Student: A histidine in a loop stands out at this site on a methyltransferase domain-containing protein from Haloferax. How does a minibinder meet it?

The target sequence is: MPDDALGLAMLDRFRGCLRAPCIYRDGADTGDAHIYEHYLVPSERWPESKWEFVESLRPPVLDVGCGAGQHALAIQDRGEVVAFDVSPNAVRTARARGVESALVGDMFDPPTESGRFETVLANGTQIGLAGSLGDLANLLASLSEYTTDTGELVVDSYDSTRIDSEEFFGYRPDSRTGIARRTFHVEYGDLRGPDLEFLLVSPERLREVASDAGLDVADVSYSAPESSYFKARLR

The starting binder, 79 residues long, is: ESLEDFVLSILKKYEKNIEVKESGNTLTLKVKLDKETSKKLSRLMAQPPNEPFVYEDKNGNNVILILSDSGTLTVTIIR

Co-folded model of the target and the binder:
């Protein structure tokens, strides 16, 4: 039975410091999980592009896989945010940081009402946890039920057609163009989190999957001209 | 080895090849890395090339790293 290694690391770091190293592991390969840098940097220290992204999100926002609540904290002063994460300790951390509405829940069965959000945000390659193109289409269709008629899904992924090296930790190429995976687990001292596998899709693949879900990809934004990382808006 | 310590070691190792630009409270350092150094940095950052990585250094400065696919490291320090 896997531990809540990542969530406990978030909580410990928020309260003070990590009690042990927190790492990503993929077989013999390891990397620092960068708990503070990934989850806990306060919004006043964000780069301008991150501020611009978060300011573009229209409330009410459903924050799917909210982690330690960084997006919810930044949004909630200007509109309603409902945040949730499967990790009890991530949610505990978000609440301790001041997120007004943070719930333990599963993105395959969101713990809130459908049909009311102008933005459904699944940031951090969360949609890749669907695991296959077909299940991704089902997930996108399901999440779209939480939007208003004018709402949108905001998702992210990595475009494998722009990745030509093995320098991305946990990266697994696929023979199908525009498809890849990222595989690892988190270790925090003696705690071992679940094995994570993220399906990664190019914008072209995302358009195909979105079409199967009855959605259009209205916008694709790469973080930089050469970047494989992109965010997409689906409506 | 921590990401900050490795970045500092890179800056020392490549000292004579660093392109430096300073504007107000911002210092930008740019340097081309060899392939092995670039690979190690990418693994310590745990993300693909061309993505910004943001951290706070030991002096409280906001530091932004961007490692390009070609091995060029840009370090932006905002004091």
């Amino acid at each position: 039975m896997p531990d809540d290694a990542l969530g406990l690391a978030m909580l410990d770091r928020f309260r003070g410091c990590l009690r042990a190293p927190c790492i990503y592991r993929d077989g013999a390969d390891t990397g620092d999980a960068h708990i503070y840098e990934h989850y806990l940097v306060p919004s006043e220290r964000w780069p301008e592009s991150k501020w611009e992204f978060v300011e573009s999100l229209r409330p009410p926002v459903l924050d799917v896989g909210c982690g330690a609540g960084q997006h919810a904290l930044a949004i909630q002063d200007r509109g309603e945010v409902v945040a949730f994460d499967v990790s009890p300790n991530a949610v505990r951390t978000a609440r301790a940081r001041g997120v007004e509405s943070a719930l333990v829940g599963d993105m395959f069965d969101p713990p809130t009402e459908s049909g009311r959000f102008e933005t459904v945000l699944a940031n951090g390659t969360q949609i890749g946890l669907a695991g296959s193109l077909g299940d991704l289409a089902n997930l996108l269709a399901s999440l779209s039920e939480y939007t208003t008629d004018t709402g949108e899904l905001v998702v992210d992924s990595y475009d494998s057609t722009r990745i030509d090296s093995e320098e991305f930790f946990g990266y697994r190429p696929d023979s199908r163009t525009g498809i890849a995976r990222r595989t690892f687990h988190v270790e925090y001292g003696d705690l071992r989190g679940p094995d994570l596998e993220f399906l990664l899709v190019s914008p072209e693949r995302l358009r195909e999957v979105a079409s199967d879900a009855g959605l259009d990809v209205a916008d694709v934004s790469y973080s930089a001209p050469e970047s494989s990382y992109f965010k997409a808006r689906l409506r | 080895e921590s990401l900050e310590d490795f970045v500092l070691s890179i800056l020392k190792k490549y000292e004579k090849n660093i392109e430096v630009k300073e504007s107000g409270n911002t210092l930008t350092l740019k340097v081309k890395l060899d392939k092995e150094t670039s690979k190690k940095l990418s693994r310590l950052m745990a993300q693909p090339p061309n993505e910004p990585f943001v951290y706070e250094d030991k002096n409280g400065n906001n530091v932004i790293l961007i490692l390009s696919d070609s091995g060029t490291l840009t370090v932006t320090i905002i004091r």

Tutor: Every structure and outcome here is computed, and none is measured. That histidine, the target's H34, lies against binder L3 and F53 and hydrogen-bonds to the backbone of binder L44. A binder loop reaches the target's aromatic Y24, Y158, F168 and Y229, while binder R43 and E56 form salt bridges with target D29 and R45, respectively. Each variant is compared with the parent sequence, the best binder so far.

Student: What happens with P48→F and N62→D?

Tutor: The variant scores below the parent sequence. Loop residue P48 rests on target Y158 and F168, and N62, in strand 4, hydrogen-bonds to the backbone of target R45. The altered binder has no reliable placement, so its contacts are unknown, and neither change can take the blame alone.

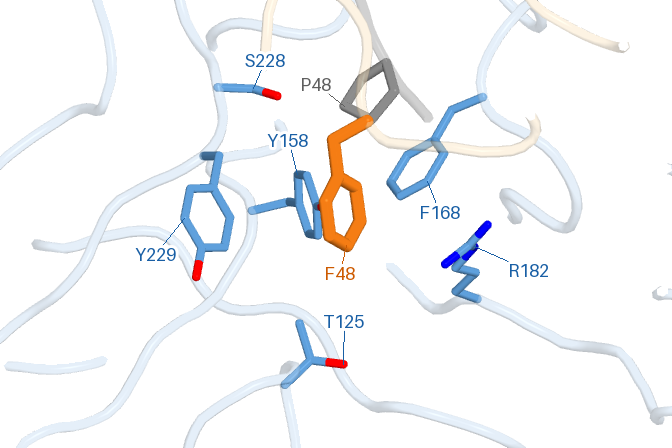
P48→F overlaid on the parent pose, with the old side chain gray, the new one orange and target residues, including Y158 and F168, blue. The close-ups each come from a single predicted structure, whose polar contacts are dashed; the text goes by what most predictions agree on, which may be fewer bonds.

Student: And P48→S alone?

Tutor: It ranks lower, again with an uncertain placement. Proline probably helps by stiffening the loop and offering a compact nonpolar ring to the target's aromatics.

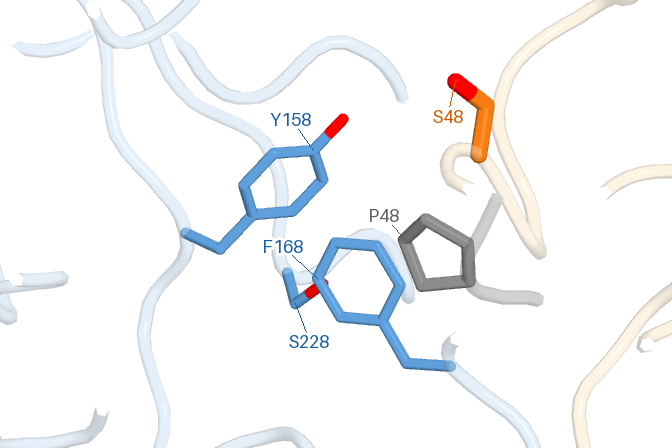
P48→S overlaid on the parent pose, near target Y158, F168 and S228.

Student: How about E51→F with F53→N?

Tutor: That pair scores far below the parent sequence. E51, in the loop, hydrogen-bonds to target S223, S227 and the Y229 backbone, while F53, in strand 3, leans on target H34 and E37. The variant cannot be placed with confidence, but it plausibly sacrifices both polar bonding and aromatic packing.

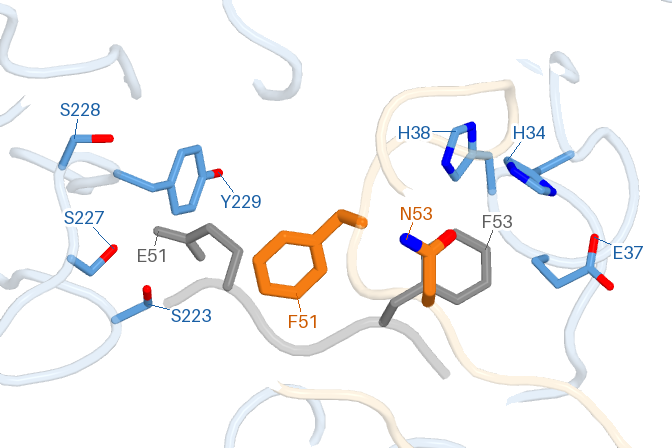
E51→F and F53→N overlaid on the parent pose, with target H34, E37, S223, S227 and Y229.

Student: What does E51→K do?

Tutor: Lysine ranks lower, with no dependable pose. Glutamate accepts hydrogen bonds from hydroxyls and backbone amides, a role lysine's side chain cannot fill, which may explain the drop.

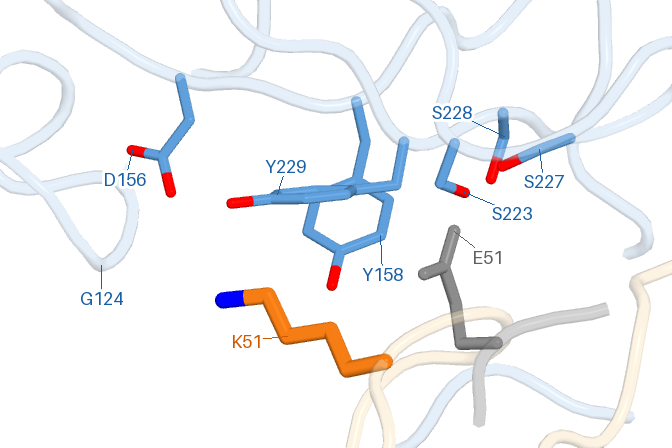
E51→K beside target S223, S227 and Y229.

Student: And Q47→L?

Tutor: It scores about level, so the parent sequence stays. This loop glutamine only grazes target F168, and leucine merely brushes F168 and Y158. Binder N62 loses its bond to the target's R45 backbone at no evident cost.

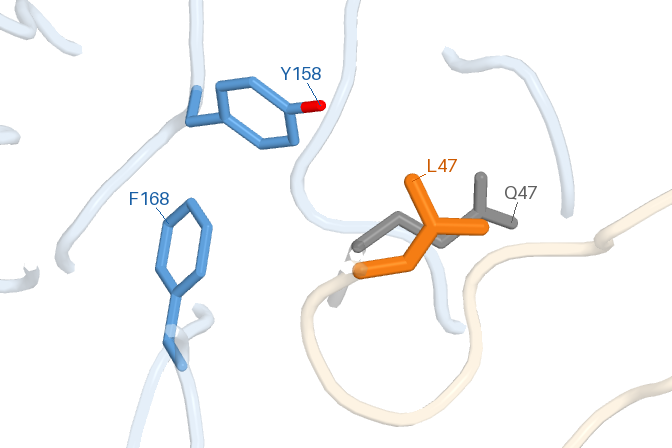
Q47→L near target Y158 and F168.

Student: What comes of L44→M with V54→I?

Tutor: This variant ranks far higher and becomes the parent sequence. Position 44, in helix 2, keeps its backbone bond to target H34. In strand 3, valine touches target P47, whereas isoleucine also reaches V41 and W46, perhaps filling that nonpolar patch better. Hydrogen bonds also appear from the binder's M45 backbone to target H38, and from binder D69 to the target's S228 backbone. The credit belongs to the pair.

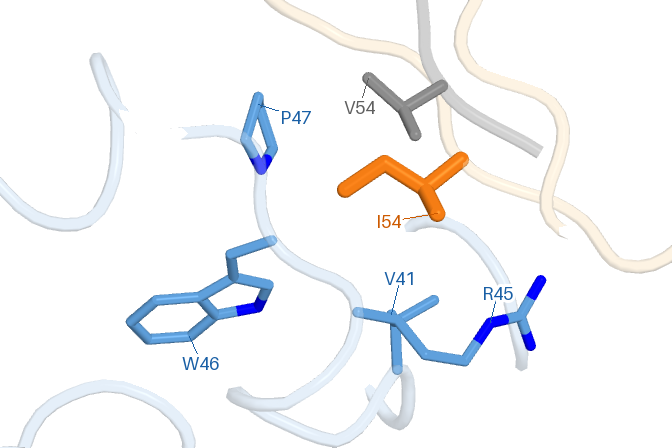
V54→I among target V41, R45, W46 and P47.

Student: How do K39→R and A46→L fare?

Tutor: They score above the parent sequence, and both carry forward. In the loop, alanine touches target Y24, while leucine extends to A33, H34 and F169, with a backbone bond to R182. In helix 2, lysine's contact with target E167 gives way to arginine's faint touch on E166. Burying leucine among aromatic rings is a plausible gain, though the binder also shifts and neither change is isolated.

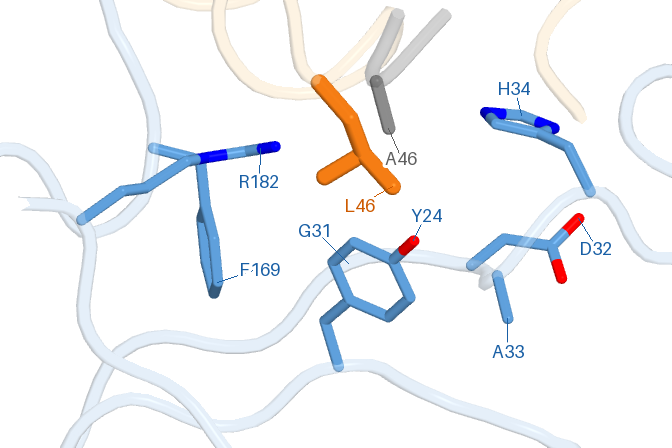
A46→L with target Y24, A33, H34, F169 and R182.

Student: What about E51→H?

Tutor: It ranks far lower. Glutamate now bonds to the target's S223 and S228 side chains and the S228 and Y229 backbone, whereas histidine only rests against Y229. Losing that network probably hurts, and binder D69 also ends up near the like-charged target E226.

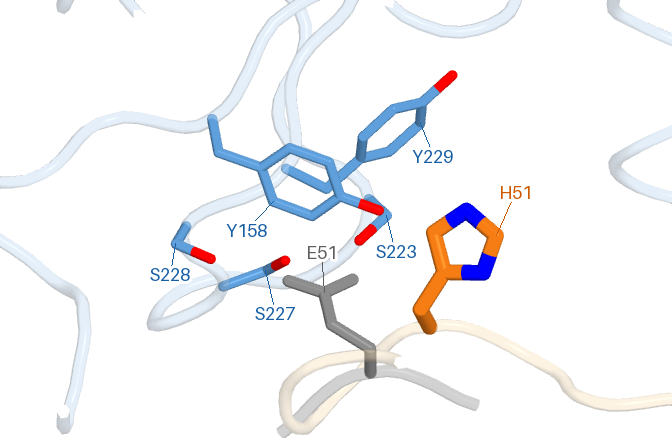
E51→H beside target S223, S227, S228 and Y229.

Student: And N50→K together with I54→L?

Tutor: Together they score below the parent sequence. In the loop, lysine still touches target E226 but lacks N50's hydrogen bonds with E226 and S227. Leucine at 54 retains contact with target P47. The missing bonds are a likely cause, although leucine's different shape could contribute.

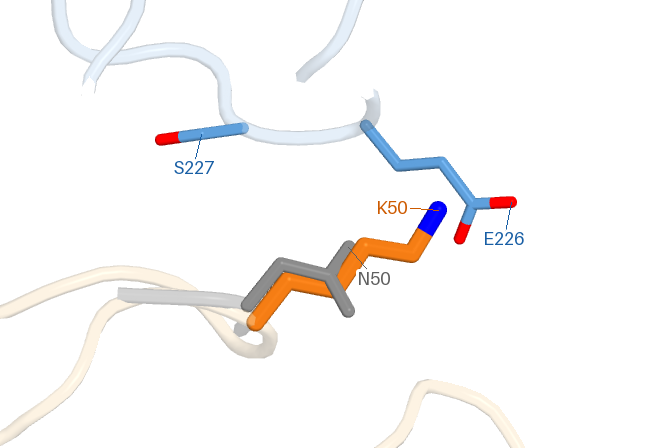
N50→K near target E226 and S227.

Student: What if L46→A and I54→V restore those starting residues?

Tutor: The result ranks far lower. Of leucine's target partners, alanine keeps only Y24, and valine touches target V41 instead of P47. The binder shifts, and its N50 lets go of target E226. Smaller side chains presumably fill both patches less well.

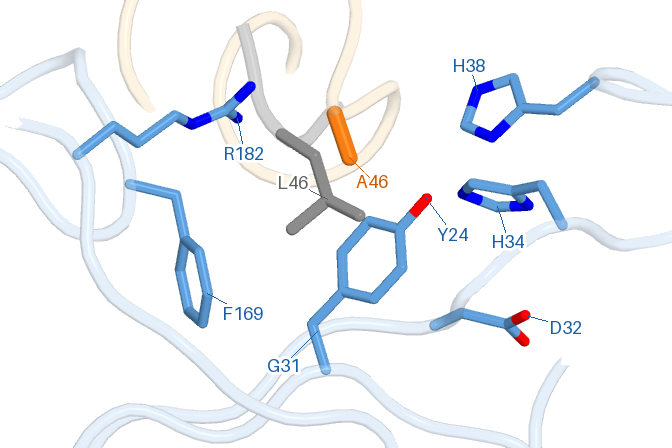
L46→A with target Y24, H34, F169 and R182.

Student: How does L46→S with E56→F compare?

Tutor: It scores far below the parent sequence. Serine keeps target Y24 and the backbone bond to R182 but loses A33, H34 and F169. In strand 3, phenylalanine lies against target Y36, V41 and R45, giving up the R45 salt bridge. Either loss could matter.

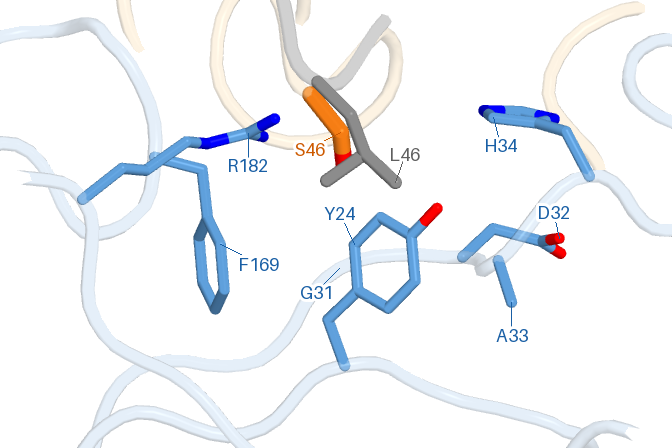
L46→S near target Y24, A33, H34 and F169.

Student: And L46→A paired with E51→D?

Tutor: That variant ranks lower. Alanine again loses target A33, H34 and F169. Aspartate keeps the negative charge and bonds to target S227, S228 and the Y229 backbone, but no longer reaches S223. The drops all fit a preference for leucine at 46, though each involves a second change.

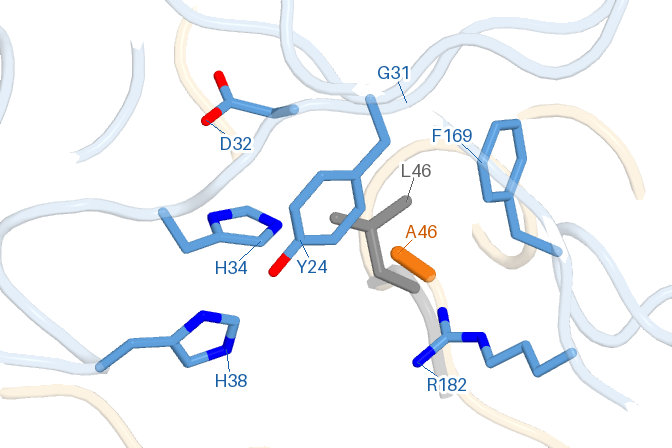
L46→A beside target Y24, H34, H38 and F169.

Student: What happens with M44→F and P49→I?

Tutor: They rank far lower. Phenylalanine keeps the backbone bond to target H34 and adds packing there. Loop position 49 trades contact with target E167 for a backbone bond to S223. The binder moves, and its L46 loses target H34 and R182. Removing proline may reshape the loop, but the contacts don't settle the cause.

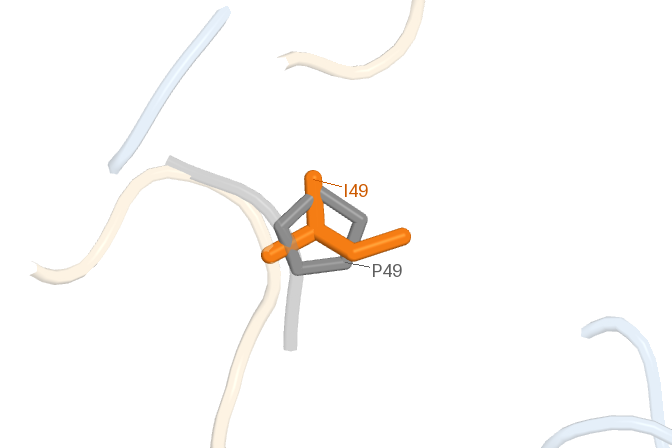
P49→I, with the parent binder overlaid on the variant's pose.

Student: How about M44→S with G60→F?

Tutor: The ranking is essentially unchanged, and neither is kept. Serine preserves the bond to target H34, as a backbone contact allows. In strand 4, glycine's backbone bond to target R45 disappears, and phenylalanine finds no consistent partner.

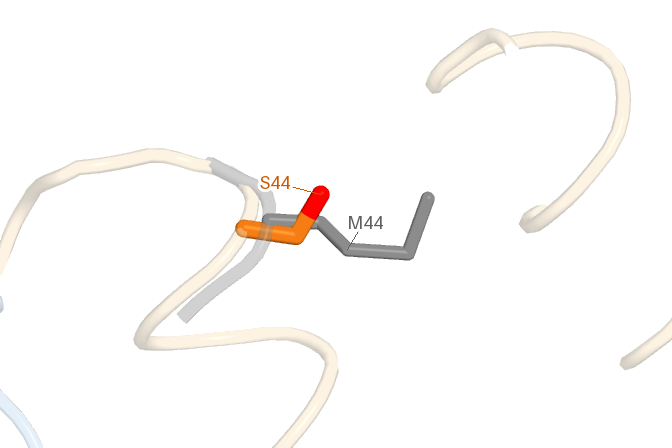
A close view of M44→S on the binder.

Student: And N62→T?

Tutor: Threonine scores above the parent sequence and is carried forward. Both side chains hydrogen-bond to target R45, so that contact doesn't explain the gain. Threonine generally suits strands and may steady strand 4. The binder also shifts: its M45 and L46 backbones bond to target H38, while L46 releases target H34 and R182.

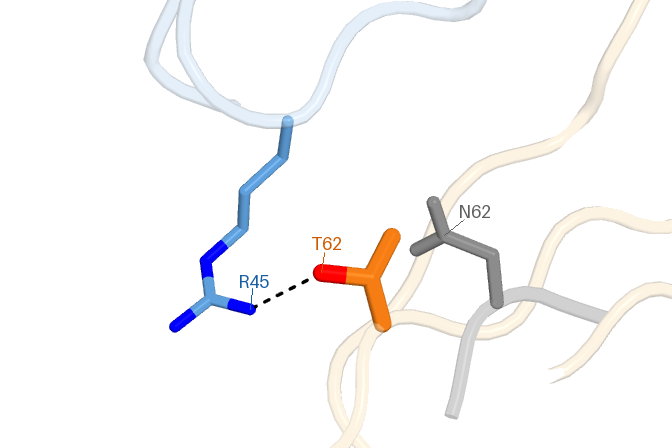
N62→T beside target R45.

Student: Which design ranks highest overall?

Tutor: The one carrying K39→R, L44→M, A46→L, V54→I and N62→T, which scores far above the start and has a confidently predicted interface.

Its sequence is: ESLEDFVLSILKKYEKNIEVKESGNTLTLKVKLDKETSRKLSRMMLQPPNEPFIYEDKNGNTVILILSDSGTLTVTIIR

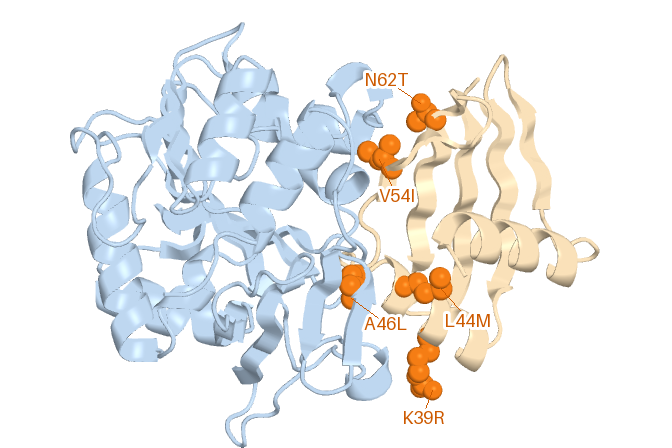
The final complex, with the target pale blue, the binder pale orange and side chains that differ from the start as orange spheres.

Student: So what does this target want from a binder?

Tutor: The predictions favor branched nonpolar side chains on two patches: leucine at binder 46 against target Y24 and F169, and isoleucine at 54 against target V41, W46 and P47. Both preferences rest on paired changes. Single changes support proline at 48 near the target's aromatics, glutamate at 51 by target S223 and Y229, and threonine at 62 facing target R45. In the final pose, though, E51 packs there without its earlier hydrogen bonds.

The favored interface also keeps binder F53 against target H34, E37 and H38, backbone bonds from binder 44 to 46 to those histidines, and salt bridges from binder R39, R43 and E56 to target E166, D29 and R45, respectively. Positions 47 and 60 appear more tolerant. For predicted binding, avoid shrinking L46, putting an aromatic or positive side chain at 51, or replacing the loop prolines at 48 and 49.